# Substitutions in a minibinder against a Methanoregula formicica regulator

The target is a putative transcriptional regulator from Methanoregula formicica, with a CopG/Arc/MetJ DNA-binding domain and a metal-binding domain.

Target sequence: MGNRLNQWKDGGCNAMKVQQEQRGAMTVIYDYSQKSVWLTLEHVQHRYSGIIRASVRSQMTENLGMVVMLLKGQDDQCASLLEQLKAKKGVRSVNLTVIPPEQ

Starting minibinder sequence: MSEIIAAELRQFGDVEFLTYIEKEDGESKRIMVAMFLDDAVIGVIEYLGDDKFKFEIMDEDVDESIIEEILKKFKENKDELLKIGFRLLEENQ

Folding the sequences together gives this model.
């Protein structure tokens, strides 16, 4: 259990959650030569598909690839994704650019 | 150069299988299954047709007994995983 009533949600009332939703872009630079790294990135995108609105993957050099993921979701899920990617072998860098709320 | 065209994840206990369609330059699309344990890639399995498979281990530090257990879980669920693979193939040309 996180905060005192974080599991209050019943079946369909997401609008009553604490407003901790983030929007942003996450840029991942990784070692393209390691097939395990790009399989890991594909797995992570499925695991976190609920917060990933779009992703673009490109080979940038012979040895480096890039994934840019547009995110919209709870900030704890965005933070979890960031921490998981930072911890992976073959991931050279991870940067998250957060779009502040206009209101 | 290879790329993943479509993929679908399934979880069976502690093990996850990512069934995906892979295309390499100049080759037909292939049904592949990646094996994950604790979010780590263990290896991949290639479907060769006629209920034949080829596997490749990608994690050198994993015990052979763990690999054997994951492969046993694959064999128990291969029909479901193959159905996913054929559906992904059909949906993506």

All structures and outcomes described here are computational predictions, and none has been confirmed by experiment.

## Step 1: I to V at position 4, E to N at position 16

The starting design is the first template, the running best on which substitutions are made. Its I4, on strand 1, rests against target E42, while its E16, on strand 2, hydrogen-bonds to target H43 and pairs with R47. The variant underperforms in silico and is dropped. No reliable complex emerges; the smaller side chain, the lost negative charge or both may be responsible.

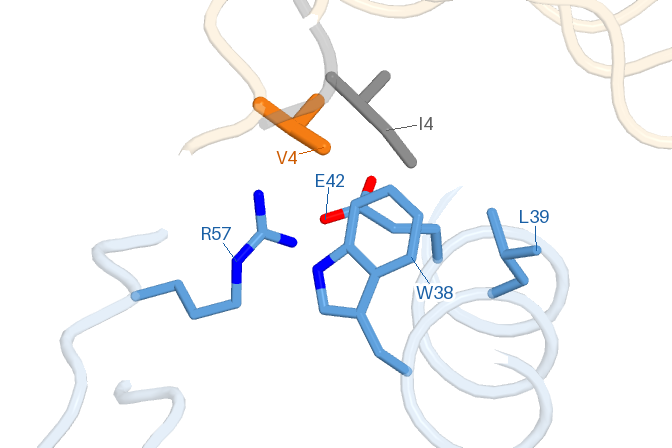
I to V at position 4, with the old side chain gray, the new one orange, and target W38, L39, E42 and R57 blue. Only one of the repeated predictions is pictured each time, with dashes for its possible hydrogen bonds; some don't hold up in repeat predictions, and the text doesn't count them.

## Step 2: L to P at position 9, F to H at position 36

Binder L9, on strand 1, contacts target H43 and H46, and binder F36, on strand 3, covers target L39 and H43. These substitutions are expected to reduce affinity, so the template stands. The binder's placement becomes uncertain. Proline may disrupt the strand, and histidine offers a less hydrophobic ring.

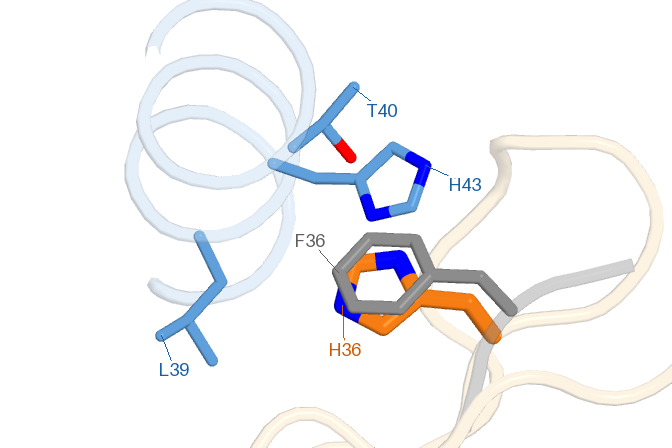
F to H at position 36, beside target L39, T40 and H43.

## Step 3: L to N at position 9, V to L at position 41

Binder L9 lies against target H43 and H46, and binder V41, on strand 4, meets target S36, L39 and T40. Replacing both is predicted to destabilize the complex, and neither change is kept. The new contacts are unresolved, but polar asparagine could weaken packing, and the larger leucine could crowd the target helix.

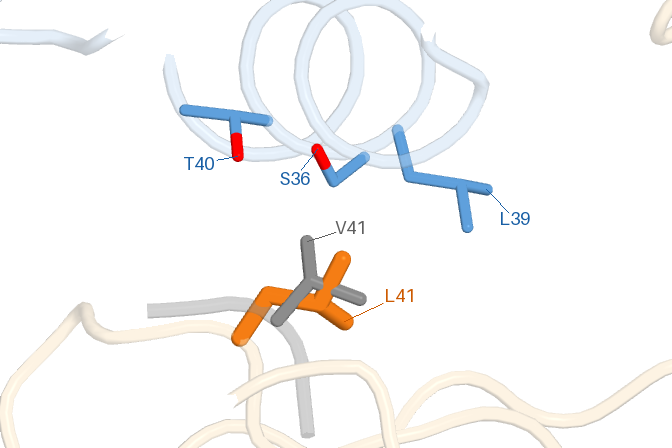
V to L at position 41, near target S36, L39 and T40.

## Step 4: Y to W at position 20, D to L at position 39

On strand 2, binder Y20 touches target L39. The binder's loop residue D39 contacts target H43, forms a salt bridge with R47 and shares a backbone hydrogen bond with K88. In silico, the variant underperforms the template and is discarded. It has no dependable pose. Leucine cannot form the salt bridge, a plausible cost, though tryptophan's bulk may also matter.

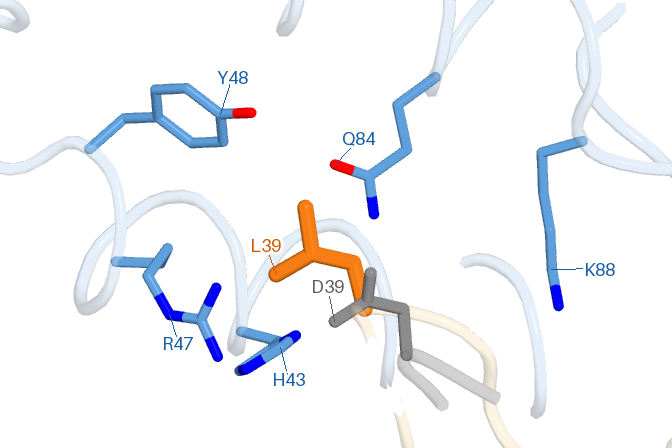
D to L at position 39, with target H43, R47 and K88 among its neighbours.

## Step 5: F to S at position 36, V to Y at position 41

Binder F36 and V41 both touch target L39, with the former also reaching H43 and the latter S36 and T40. The pair of substitutions is expected to reduce affinity and is set aside. No clear binding mode remains, perhaps because serine removes a broad packing surface while tyrosine overfills a small site.

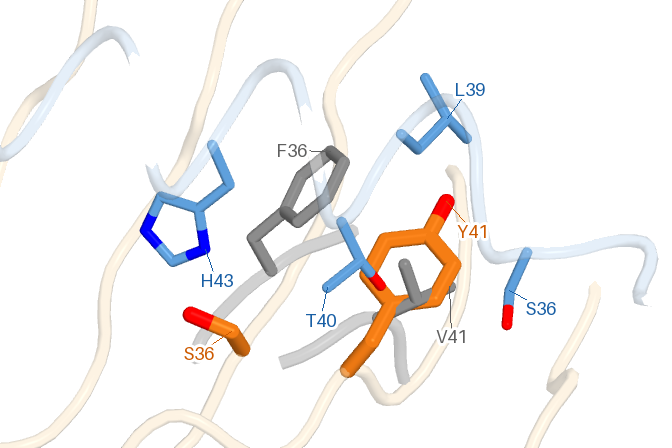
V to Y at position 41 and F to S at position 36, with target S36, L39, T40 and H43.

## Step 6: A to S at position 7, E to K at position 8

On strand 1, binder A7 only grazes target E42 and H46, and binder E8 brushes H46. The variant outperforms the template in silico by a wide margin, and both substitutions carry forward.

Binder S7 now packs against target E42 and hydrogen-bonds to both E42 and H46, while binder K8 remains peripheral. The small hydroxyl, able to donate and accept hydrogen bonds, probably explains the gain, although its effect is not separated from the neighbouring charge reversal.

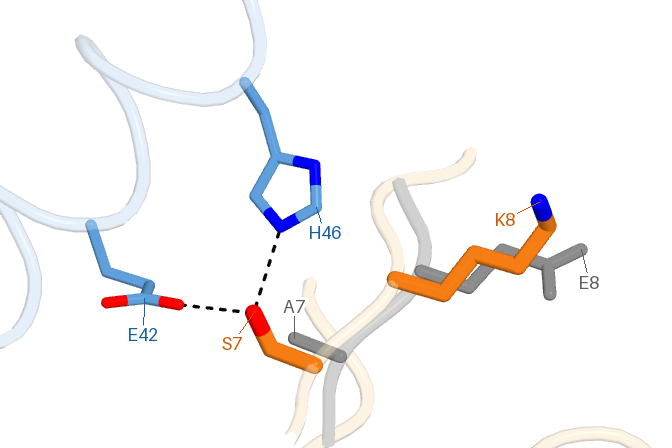
A to S at position 7 and E to K at position 8, with target E42 and H46.

## Step 7: S to I at position 2, Y to D at position 20, F to L at position 36

Binder S2 skims target Y32 and W38, while binder Y20 and F36 both lean on target L39. The combination is predicted to destabilize the complex severely and is rejected. Its geometry is uncertain, but removing both aromatic rings and placing a charge near the target leucine likely erodes hydrophobic packing.

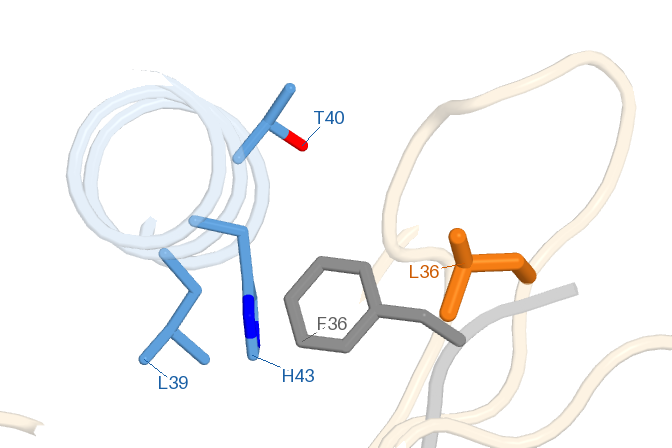
F to L at position 36, alongside target L39, T40 and H43.

## Step 8: I to L at position 4, E to F at position 16

Binder I4 contacts target E42, and binder E16 engages target H43 and R47. This variant underperforms in silico, leaving the template unchanged. Binder L4 adds contact with target W38 and a backbone hydrogen bond to R57. Binder F16 lies against target H43 and R47 without the former hydrogen bond or negative charge, losses that may outweigh the added packing.

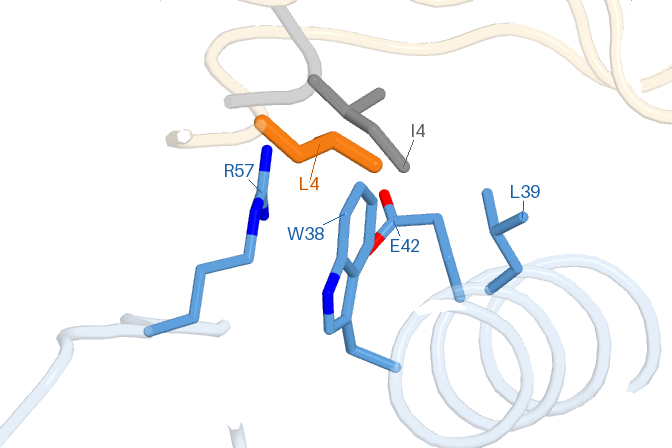
I to L at position 4, amid target W38, L39, E42 and R57.

## Step 9: K to G at position 8, Y to E at position 20

Binder K8 scarcely reaches target H46, whereas binder Y20 rests on target L39. Reduced affinity is expected, and the template is retained. Binder G8 stays marginal, and E20 only skims target K35 and L39. Lost packing on the leucine is a likely cause, though glycine may also loosen strand 1.

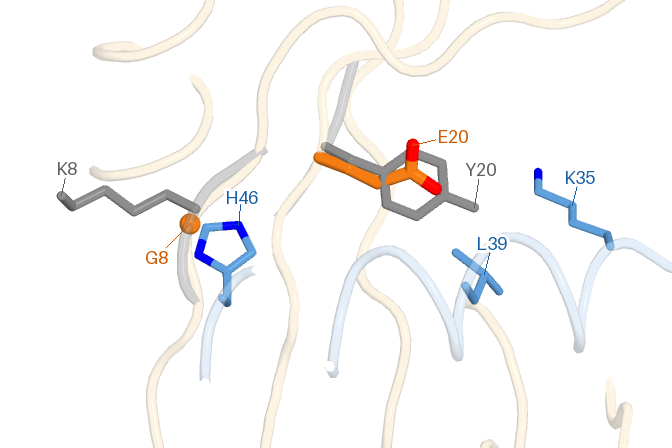
Y to E at position 20 and K to G at position 8, with target K35, L39 and H46.

## Step 10: L to A at position 18, Y to R at position 20

On strand 2, binder L18 contacts target E42 and H46, and binder Y20 covers target L39. The variant underperforms heavily in silico and is dropped. It cannot be placed reliably. Alanine probably leaves a gap, and arginine brings positive charge near target L39 and K35.

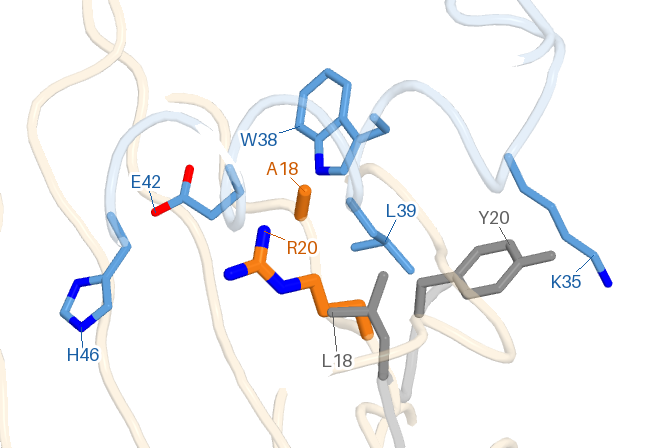
Y to R at position 20 and L to A at position 18, with target K35, W38, L39, E42 and H46.

## Step 11: S to R at position 7, Y to M at position 20, M to Y at position 32

Binder S7 hydrogen-bonds to target E42 and H46, Y20 meets target L39, and M32, on strand 3, grazes target K35. Together the substitutions are expected to reduce affinity sharply, so none is kept. No trustworthy pose results. Arginine may be too long for the serine's site, though the other changes could contribute.

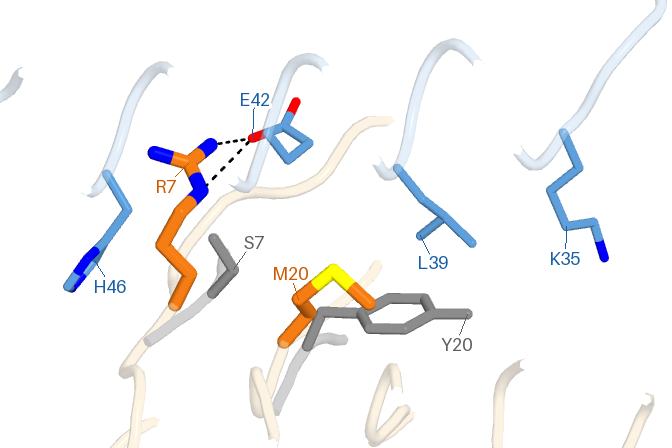
S to R at position 7 and Y to M at position 20, with target K35, L39, E42 and H46.

## Step 12: E to R at position 3, E to K at position 22, V to A at position 41

Binder E3 brushes target W38, E22 forms a salt bridge from strand 2 to target K35, and V41 touches target S36. Destabilization of the complex is predicted, and the template stays. Binder R3 and K22 make no lasting contact, while A41 meets target L39. Reversing the charge near target K35 may account for part of the decline.

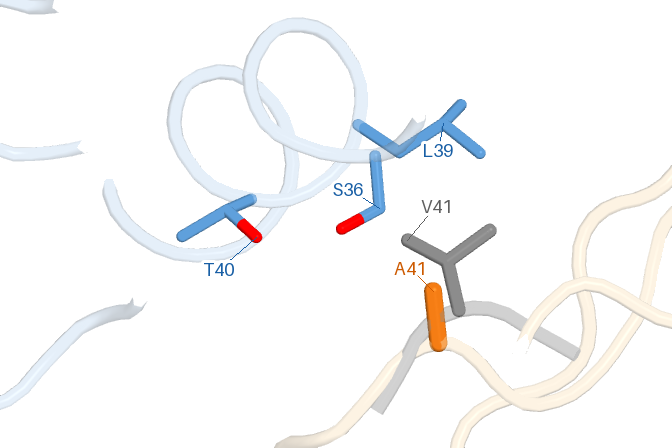
V to A at position 41, beside target S36, L39 and T40.

## Step 13: S to A at position 7, L to K at position 18, Y to F at position 20

Binder S7 and L18 both engage target E42 and H46, and binder Y20 contacts target L39. The variant greatly underperforms in silico and is discarded. Its contacts cannot be assigned. Losing the serine's hydrogen bonds is a plausible cause, possibly compounded by a charge at a packing position.

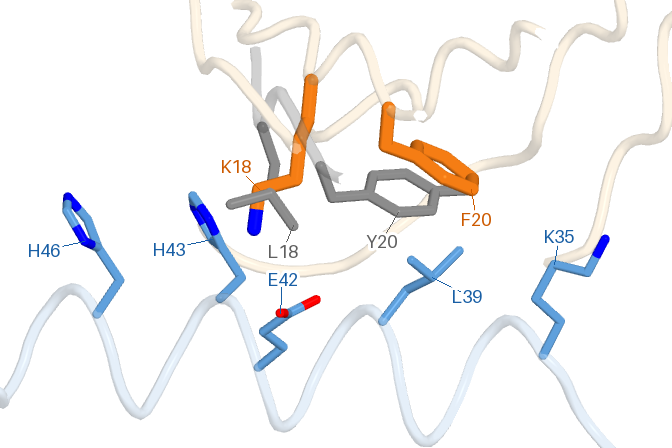
L to K at position 18 and Y to F at position 20, with target K35, L39, E42, H43 and H46.

## Step 14: E to D at position 16, M to L at position 58, E to D at position 68

Binder E16 engages target H43 and R47, loop residue M58 touches target K35 and L39, and E68, in helix 1, has no steady partner. The substitutions are predicted to stabilize the complex, and all enter the template.

Binder D16 keeps the hydrogen bond to target H43 but loses the salt bridge, and L58 retains contact with target K35. That lysine now pairs with binder E56 instead of E22. The rearrangement may help, but no single substitution can be credited.

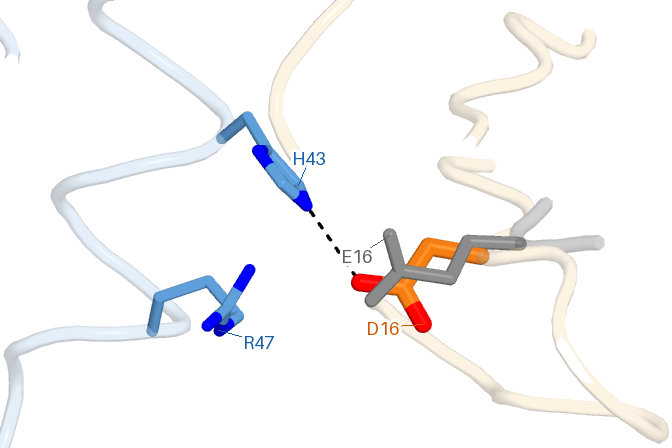
E to D at position 16, near target H43 and R47.

## Step 15: S to N at position 7, L to T at position 58

Binder S7 hydrogen-bonds to target E42 and H46, and binder L58 lies against target K35. The changes are expected to reduce affinity and are not adopted. Binder N7 preserves the hydrogen bonds, but T58 disengages and I4 loses its packing on target E42. Either the shorter loop residue or asparagine's extra bulk could be responsible.

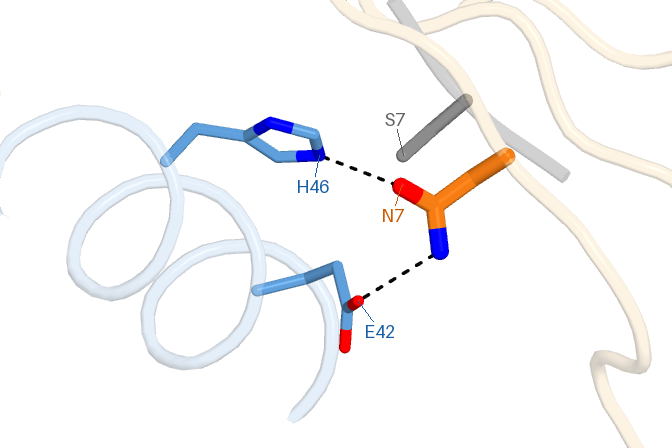
S to N at position 7, beside target E42 and H46.

## Step 16: M to S at position 1, A to I at position 40

The binder's terminal M1 rests on target Y32, while its A40, on strand 4, makes no persistent contact. This variant outperforms the template in silico and replaces it. Binder S1 hydrogen-bonds to target Q59, and I40 stays off the interface. Binder L18 and D39 regain packing on target H46 and H43, respectively. The gain could reflect the new hydrogen bond or an indirect effect of isoleucine, which favors strands.

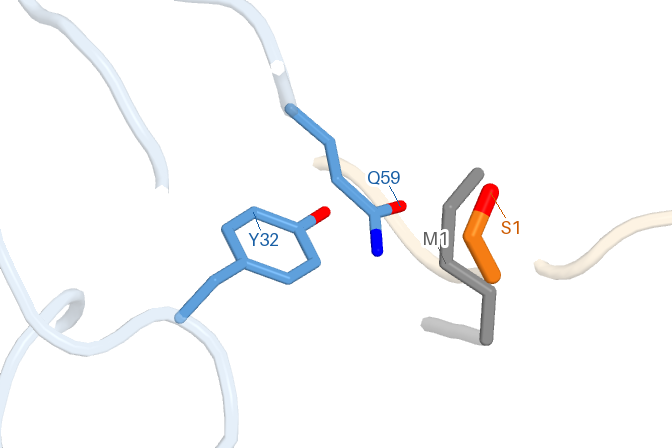
M to S at position 1, with target Y32 and Q59.

## Step 17: S to P at position 28, I to V at position 70

Neither binder S28, in a loop, nor I70, in helix 1, consistently touches the target. Predicted affinity is essentially unchanged, and the template is retained. The replacements also lack steady contacts, which probably explains the tolerance.

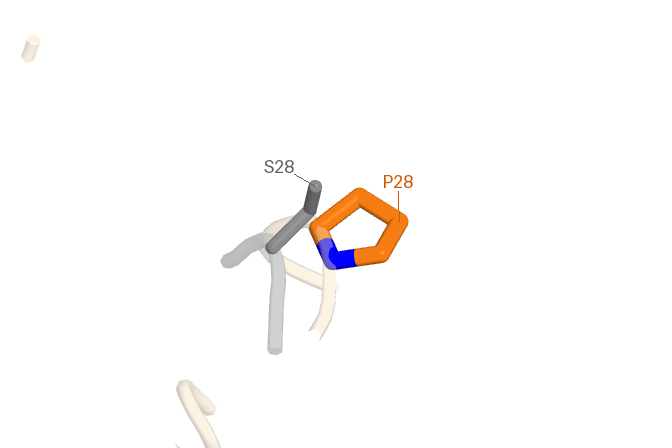
S to P at position 28, with no target residue close enough to draw.

## Step 18: K to E at position 8, V to A at position 62

Binder K8 grazes target H46, and binder V62, in a loop, has no regular target partner. The variant performs on a par with the template in silico and is not carried forward. Both new residues remain peripheral, suggesting that charge at position 8 matters little and that serine drives the gain in step 6.

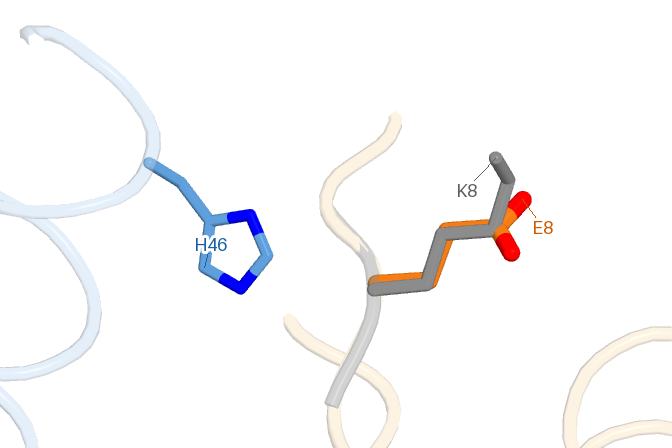
K to E at position 8, near target H46.

## Step 19: E to L at position 22, F to H at position 36

Binder E22 now only skims target K35 and W38, while binder F36 covers target L39 and H43. The pair is predicted to destabilize the complex and is rejected. Binder L22 gains packing on target W38, and H36 keeps the phenylalanine's partners, so these contacts do not explain the result. Histidine's polarity may suit the target leucine poorly.

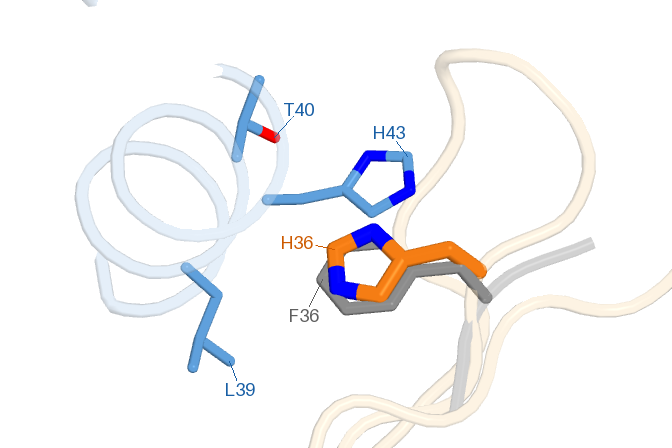
F to H at position 36, with target L39, T40 and H43.

## The final design and what the target favors

The best design is the template from step 16, which far outperforms the start in silico. It carries S1, S7, K8, D16, I40, L58 and D68.

Final sequence: SSEIIASKLRQFGDVDFLTYIEKEDGESKRIMVAMFLDDIVIGVIEYLGDDKFKFEILDEDVDESIIDEILKKFKENKDELLKIGFRLLEENQ

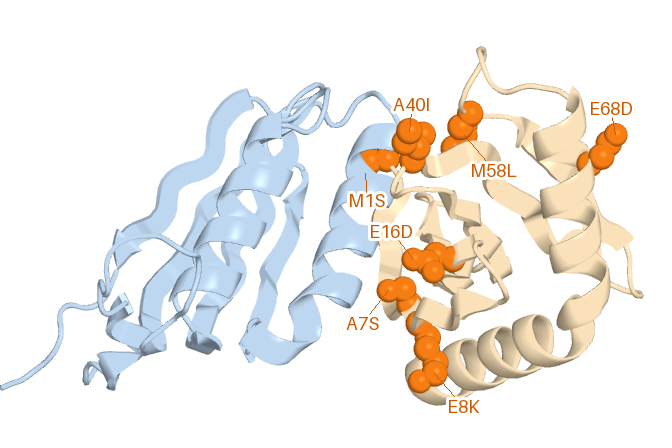
The final complex, with the target pale blue, the binder pale orange and side chains that differ from the start as orange spheres.

The predictions favor a binder sheet laid against the target's helical surface from K35 to R47. Hydrophobic binder residues supply the packing: Y20, A34 and F36 around target L39, I4 against target W38 and E42, L9 and L18 near target H46, and a compact V41 beside target S36.

Polar contacts complete the modelled interface. The best supported is a small hydroxyl at binder position 7, linking target E42 and H46. Acidic binder residues at 16, 39 and 56 suit target H43, R47 and K35, respectively. Binder S1 reaches target Q59, and binder L58 adds nonpolar contact with target K35.

The predictions disfavor variants with charge at binder position 20, polar or smaller residues at 36, larger ones at 7 or 41, replacements for leucine at 9 or 18, or loss of the acid at 16 or 39. Because the substitutions come in combinations, each of these preferences remains an inference.